The target is a CoA-binding domain-containing protein from Ruminiclostridium sufflavum: MSGEKLLEEEMLEKRVWAVVGANQDPEKFGNRIYNKLKARGYEVYPVNPMYESIDGDKCYKDLSSLPVLPDVIDMVVSPKRGKAFIDEAASLGIRYIWLQPGTHDGGILKQIDELELQGVQACVLVALR

The starting design is a 90-residue minibinder: QLSPEERRLLQLLDNLFENLLETLYPRFYRKFRRYYREFRRRRSRRGSSESEEGLSSEEFEEYRRFYQELKEEFNRLWREEMKEDEKEDQ

Predicted starting complex, target first:
């Protein structure tokens, strides 16, 4: 009998990611996550309205401005800042939301459920094989 | 031979240690130093062509408890940073 694939593992098999809350500061998790996913061969787009670039790469103000539709949104912002990005993701037809620690609360989880999105609560820095 | 579950647990521990060492909390390192040294020693033996041996039930549960403690502290660092993120809003 084959094992059942976890949603986390399904999401980690997706190629195109957006990191919402990607950061210029190498001490911040948003920078570490952005660079780790790139180093592992994912196609990763940084999204943060505060920056025009991160480590020499173009940074986008929102999901709608991305040059391609990502498979997964990696949320690296507080719940308050994340609400609008989750609405935007749903409007674009993006179904997979990866919620890093501290990025979710009851409101975020209710929002994901009501929008019929698929979300996990985990850290990619730990979950990556 | 390590089972898939045992291999995953050791991989998760390795990832947590790598990330915690990058942000190193000296208090954490002192508390978990023995487990870290033993974990590194096992990986070093594997690189020297020694055969992999499975974990005893006691070892597996010990590493599992250790993993949970380490993960919770890592998550606490995350939550602290997200609270700072919220303060920087607008």
């Amino acid at each position: 009998m084959s094992g059942e694939k976890l949603l986390e593992e399904e999401m980690l098999e997706k190629r195109v990611w957006a990191v919402v809350g990607a950061n210029q500061d190498p001490e911040k998790f948003g920078n570490r996550i952005y660079n780790k996913l790139k180093a592992r061969g994912y196609e990763v787009y940084p999204v943060n309205p505060m920056y025009e670039s991160i480590d020499g790469d173009k940074c986008y103000k929102d999901l709608s401005s991305l040059p391609v539709l990502p498979d997964v949104i990696d949320m690296v912002v507080s719940p308050k800042r994340g609400k609008a990005f989750i609405d935007e993701a749903a409007s674009l037809g993006i179904r997979y939301i990866w919620l890093q620690p501290g990025t979710h609360d009851g409101g975020i989880l209710k929002q994901i459920d009501e929008l019929e999105l698929q979300g996990v609560q985990a850290c990619v820095l730990v979950a990556l094989r | 031979q390590l089972s898939p579950e045992e291999r995953r647990l050791l991989q998760l521990l390795d990832n947590l240690f790598e990330n915690l060492l990058e942000t190193l909390y000296p208090r954490f390192y002192r508390k978990f130093r023995r487990y870290y040294r033993e974990f590194r020693r096992r990986r070093s033996r594997r690189g020297s062509s020694e055969s992999e041996e499975g974990l005893s039930s006691e070892e597996f549960e010990e590493y599992r408890r250790f993993y949970q403690e380490l993960k919770e502290e890592f998550n606490r660092l995350w939550r602290e940073e997200m609270k700072e993120d919220e303060k920087e809003d607008q």

The site spans three stretches of the target: P26 to R32, V76 to R81 with the neighbouring P101 to D105 loop, and C123 to R129. Binder helix 1 lies mainly against the last of these. Helix 3 sets F74, W78 and M82 among target F29, V76 and P101, and its acidic end reaches target S78 and R81.

All structures and outcomes here are computed, and none comes from a lab measurement. Each design is built on the reference, the best design up to that point, and compared with it.

The E81D, M82W and Q90N variant, set against the starting reference, is predicted to be a far weaker binder. Binder E81 hydrogen-bonds to the backbone of target F29, M82 fits against target V76, V77, G102 and T103, and Q90 has no steady contact. The variant cannot be placed reliably, so a shorter reach at 81 and crowding at 82 are only possible causes.

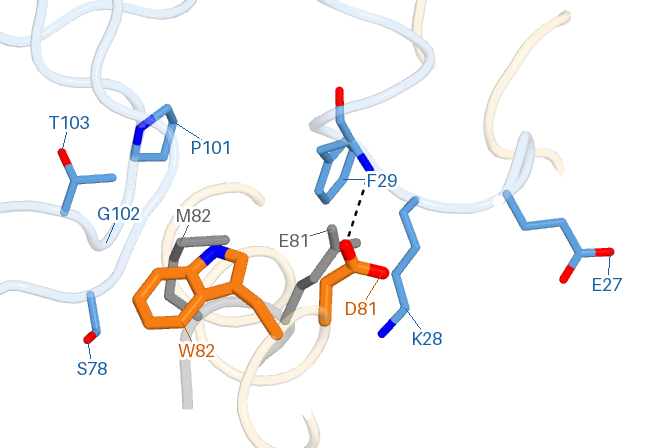
M82W and E81D near target K28, F29 and G102, with old side chains gray, new ones orange and target residues blue. The close-ups each come from a single predicted structure, whose polar contacts are dashed; only those that persist from model to model count as bonds in the text.

Predicted binding with Q11E and M82Y worsens sharply. Binder Q11 rests against target R129 in the reference, and the variant has no dependable model. A rigid ring may be hard to fit at 82 with bulky binder W78 one turn away, though the two substitutions are not separated.

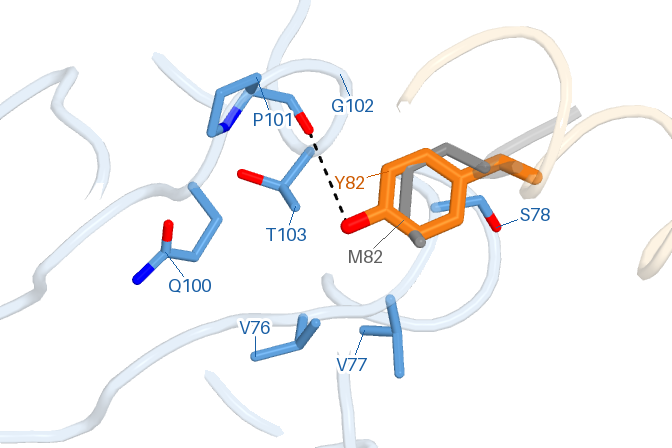
M82Y beside target V76, V77, S78 and G102.

E81L with D89N is predicted to reduce affinity greatly, leaving the binder's position uncertain. Leucine cannot make the side-chain hydrogen bond from binder 81 to the target F29 backbone, and asparagine removes a negative charge beside target R81. Either loss could matter.

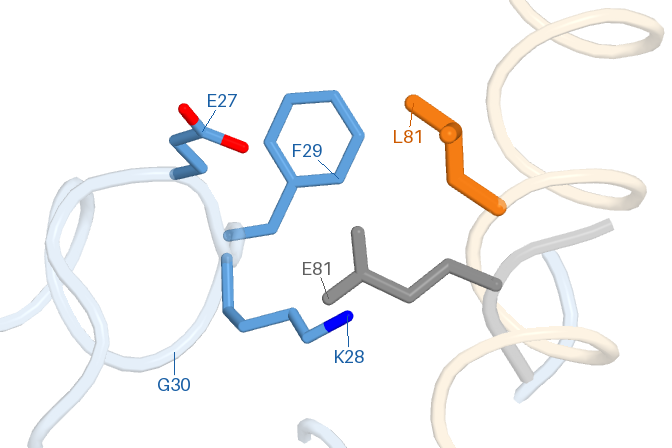
E81L beside target K28 and F29.

The R8Q and D85P variant is expected to be a much weaker binder, and no convincing complex emerges. Binder R8 has no steady contact, whereas D85 hydrogen-bonds to target S78 and forms a salt bridge with target R81. Proline can do neither and tends to break helices, making it the likelier cause.

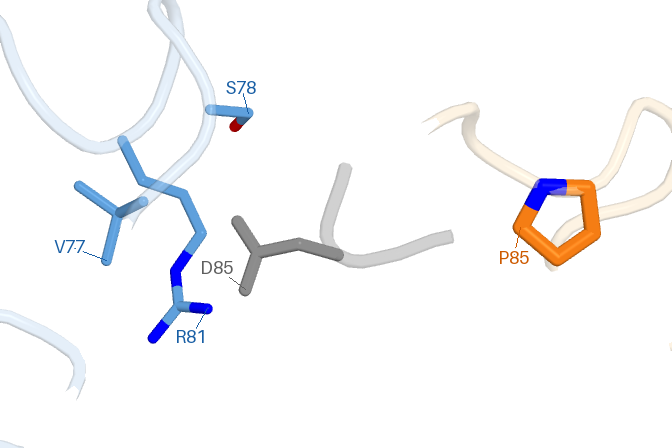
D85P near target V77, S78 and R81, with the variant laid onto the earlier design's pose.

Modelled binding with E81Q and D85N worsens. Binder Q81 keeps the bond to the target F29 backbone and adds one to target E27, but N85 leaves target S78 and R81 for K28. Binder E88 and D89 pick up salt bridges to target K28 and R81, which apparently do not make up for neutralizing two acids near these basic residues.

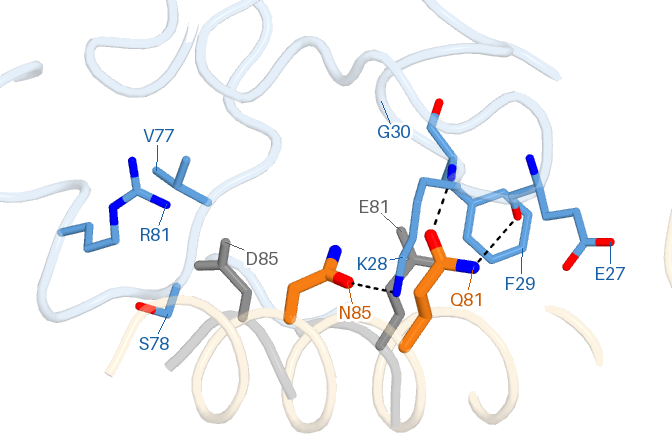
E81Q and D85N among target E27, K28, F29, S78 and R81.

L16E with F74L is predicted to reduce affinity. Binder L16 and F74 both cover target V126, and F74 also meets target F29 and C123. Afterwards E16 only grazes target R129, L74 only grazes V126, and the binder shifts, losing the hold of its N15 on V126. This nonpolar patch probably suits neither an added charge nor a smaller side chain, though their shares are unknown.

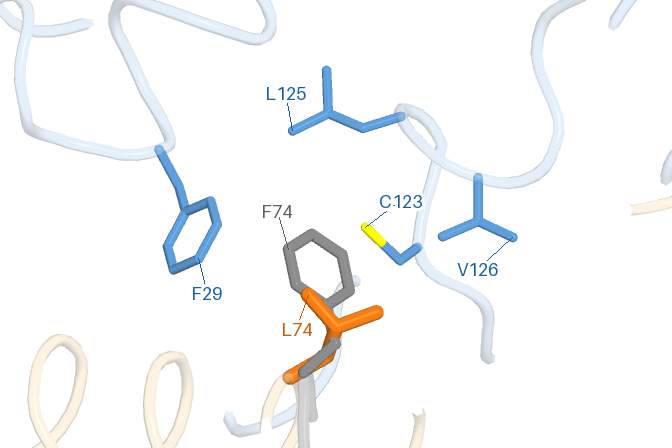
F74L near target F29, C123 and V126.

The R43K and E81Q variant is a weaker binder in the prediction. Binder 43 has no steady contact either way, while Q81 this time hardly reaches target K28 and F29, and nonpolar contacts rearrange elsewhere. Both designs containing Q81 fall behind, suggesting that the charge is useful here.

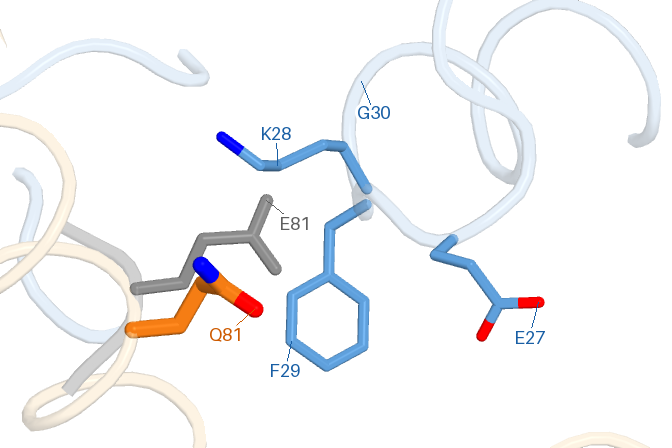
E81Q beside target E27, K28 and F29.

Computed binding with E81Y and E86H worsens greatly, and the complex is too uncertain to read. The substitutions remove acids that lie against target K28 and K80, respectively. Lost charge complementarity is a plausible explanation, as is the bulk of the rings.

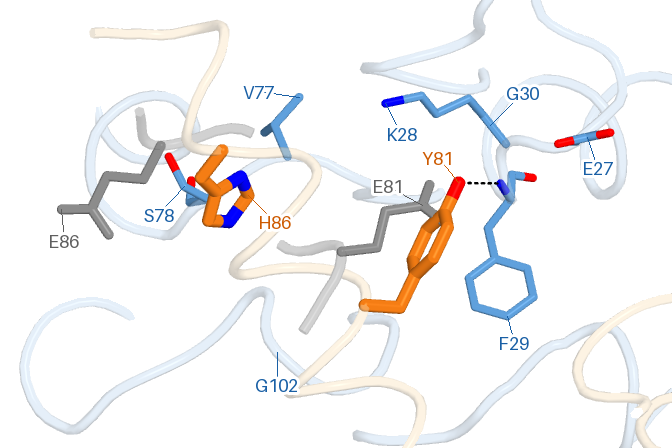
E81Y and E86H with target K28, F29, V77 and S78.

L12R with K71M is predicted to enhance affinity. Binder R12 keeps leucine's contact with target V126 and adds a salt bridge to target E8, as arginine's long aliphatic stem and charged tip allow. M71 also reaches V126, where K71 had no steady contact. Either may supply the gain, and both enter the reference.

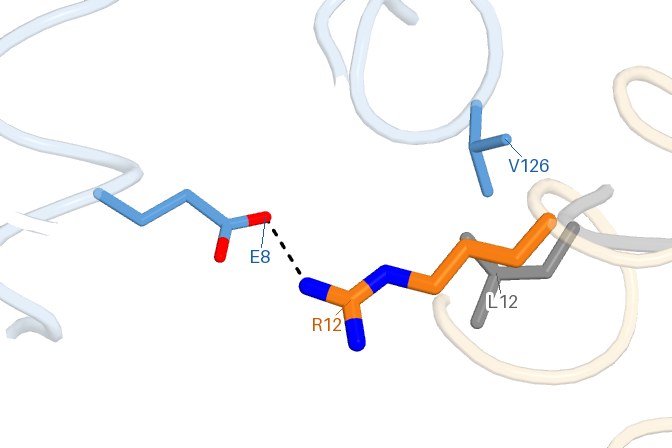
L12R with target E8 and V126.

The Y29A, W78M and M82Y variant is predicted to be a stronger binder and becomes the reference. Binder 29 has no steady contact before or after. M78 keeps target F29 and P101 but gives up tryptophan's reach to I33, V76, Q100 and C123. Y82 retains methionine's partners and adds target S78 and a hydrogen bond to the P101 backbone.

The binder shifts, bringing its L20 onto target F29 and its F74 onto target P101. Since M82Y fared badly alongside W78, the slimmer methionine may be making room for the ring, although the accompanying substitutions also differ.

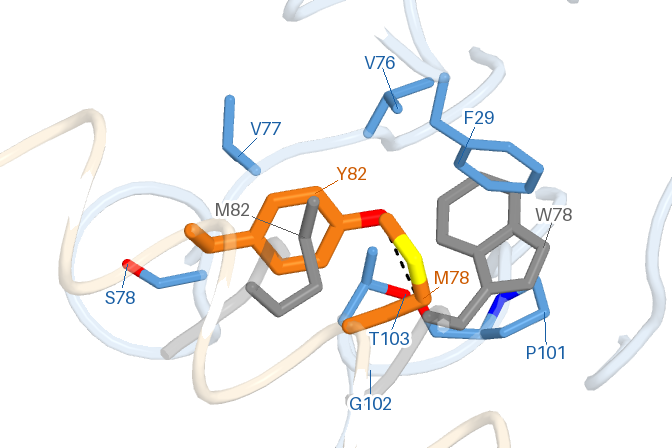
M82Y and W78M among target F29, V76, S78, P101 and G102.

Predicted binding with Q11E and N75S holds about level, so neither is kept. Binder E11 loses contact with target R129 despite their opposite charges. S75 still touches target P101 but lacks asparagine's hydrogen bonds to G102 and H104. Binder E81 regains target K28 and F29, which may compensate.

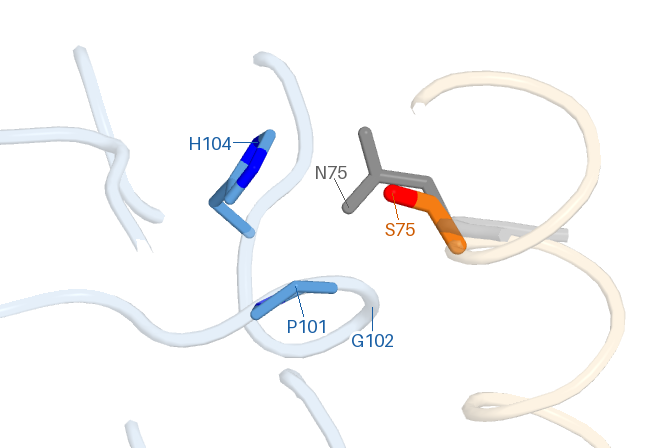
N75S beside target P101, G102 and H104.

N19E with M78F is predicted to reduce affinity. Binder N19 only brushes target R32, whereas E19 forms salt bridges with target R32 and R129, and F78 adds target I33 to methionine's contacts. However, binder R12 loses target V126 and A127, and binder L20 loses target F29. The new contacts may come at the cost of seating helix 1.

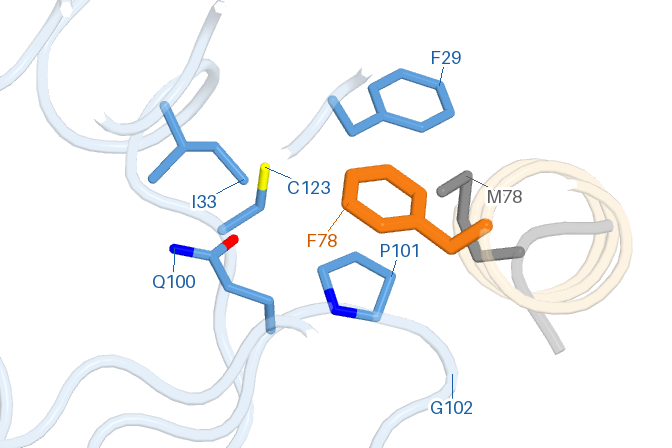
M78F with target F29, I33 and P101.

The R8D and E50V variant is computed to be a stronger binder, and both substitutions are carried forward. Binder 8 trades a salt bridge with target E9 for a slight touch on target K5, and loop position 50 has no steady contact either way. Binder R79 gains target G102 while E86 loses backbone-mediated hydrogen bonds. These contacts do not clearly explain the improvement.

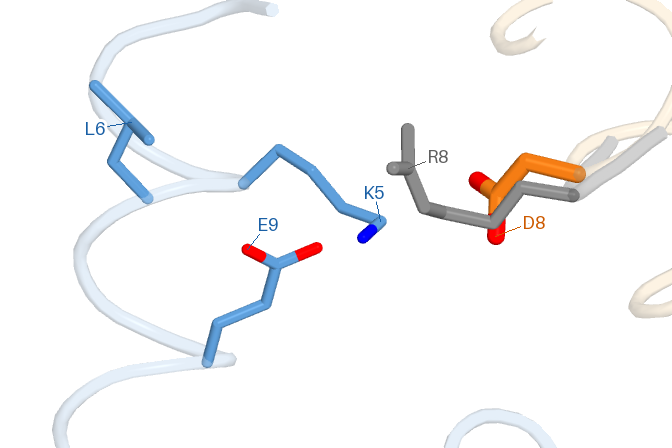
R8D near target K5, L6 and E9.

Modelled binding with N19L and D89N worsens sharply. Binder 19 exchanges a backbone-mediated hydrogen bond with target R32 for contact with target L125, and binder L24 loses target E27 and R32. D89 meets target M50 and pairs with target R81, which N89 scarcely reaches. Both designs containing D89N fare very badly, pointing to that charge without isolating it.

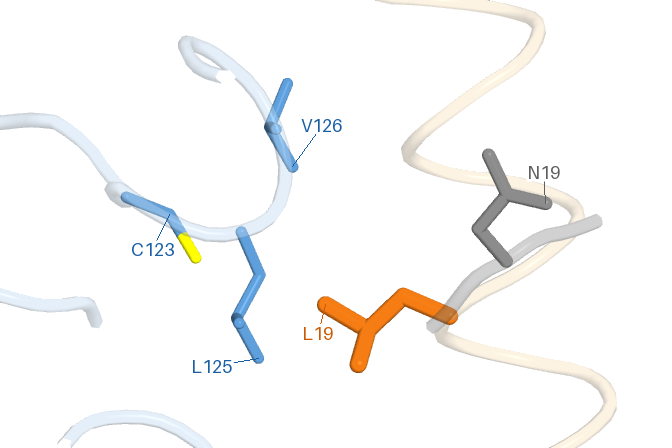
N19L near target C123, L125 and V126.

L2K with E86D is predicted to reduce affinity. Binder 2 has no steady contact in either form. D86 keeps the hydrogen bond to target S78 and the salt bridge to target R81, but no longer lies along that arginine. Glutamate's extra methylene may therefore matter as well as its charge.

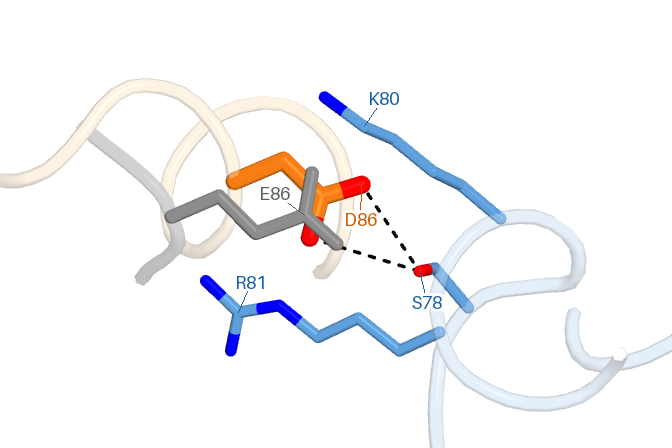
E86D with target S78, K80 and R81.

The N15V and N75S variant is expected to be a weaker binder. Binder N15 hydrogen-bonds to the backbone of target V126 and L128, which valine's side chain cannot do, and V15 touches target R129 instead. S75 keeps target P101 and G102 but loses H104. Because N75S was tolerated in an earlier pairing, N15V is the likelier cause.

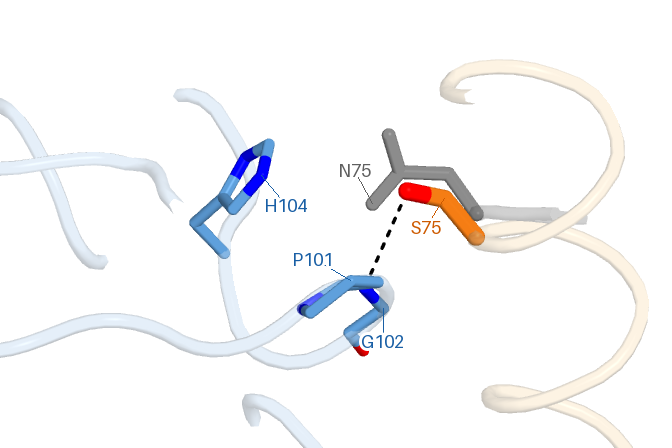
N75S near target P101, G102 and H104.

Predicted binding with L24F and N75L worsens. Binder L24 touches target E27, F29 and R32, while F24 keeps only R32. L75 rests against target G102 without asparagine's hydrogen bonds, and the binder's N15, T23 and E86 each lose a polar interaction. A poorly fitting ring and a nonpolar group against loop backbone could both contribute.

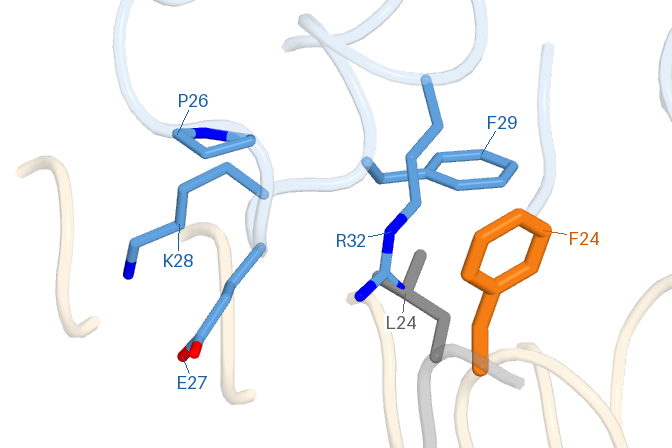
L24F with target E27, F29 and R32.

The best design overall carries R8D, L12R, Y29A, E50V, K71M, W78M and M82Y. It has a confidently modelled interface and is predicted to bind far better than the start: QLSPEERDLLQRLDNLFENLLETLYPRFARKFRRYYREFRRRRSRRGSSVSEEGLSSEEFEEYRRFYQELMEEFNRLMREEYKEDEKEDQ

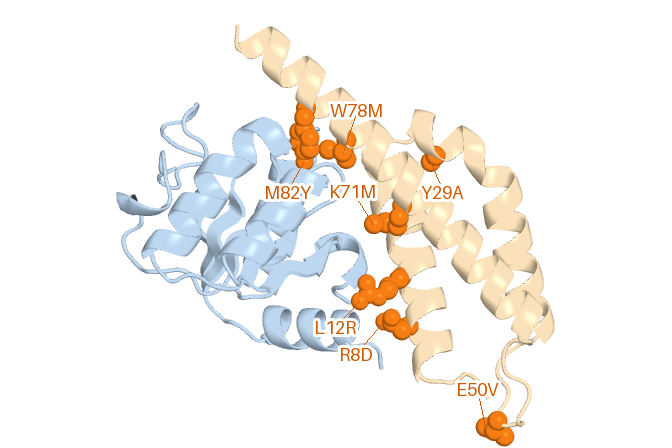
The final complex, with the target pale blue, the binder pale orange and side chains that differ from the start as orange spheres.

The predictions favor a nonpolar centre, with binder L16 and Y67 on target V126, and binder L20, L24, F74 and M78 around target F29. Tyrosine at binder 82 suits the surface from target V76 to T103 when paired with flexible methionine at 78.

Around that centre, they favor binder R12 spanning target V126 and E8, N15 bonding to the backbone of target V126 and L128, and a small polar side chain at 75, preferably asparagine, against the target G102 loop. The end of helix 3 does best acidic, with binder D85 facing target K28, and E86 and D89 facing target R81.

They disfavor replacing binder E81, neutralizing or shortening the acids at the helix end, proline in helix 3, large rings at both 78 and 82, and thinning the nonpolar cover of target V126. Every substitution was tested alongside others, so these preferences are best supported as combinations.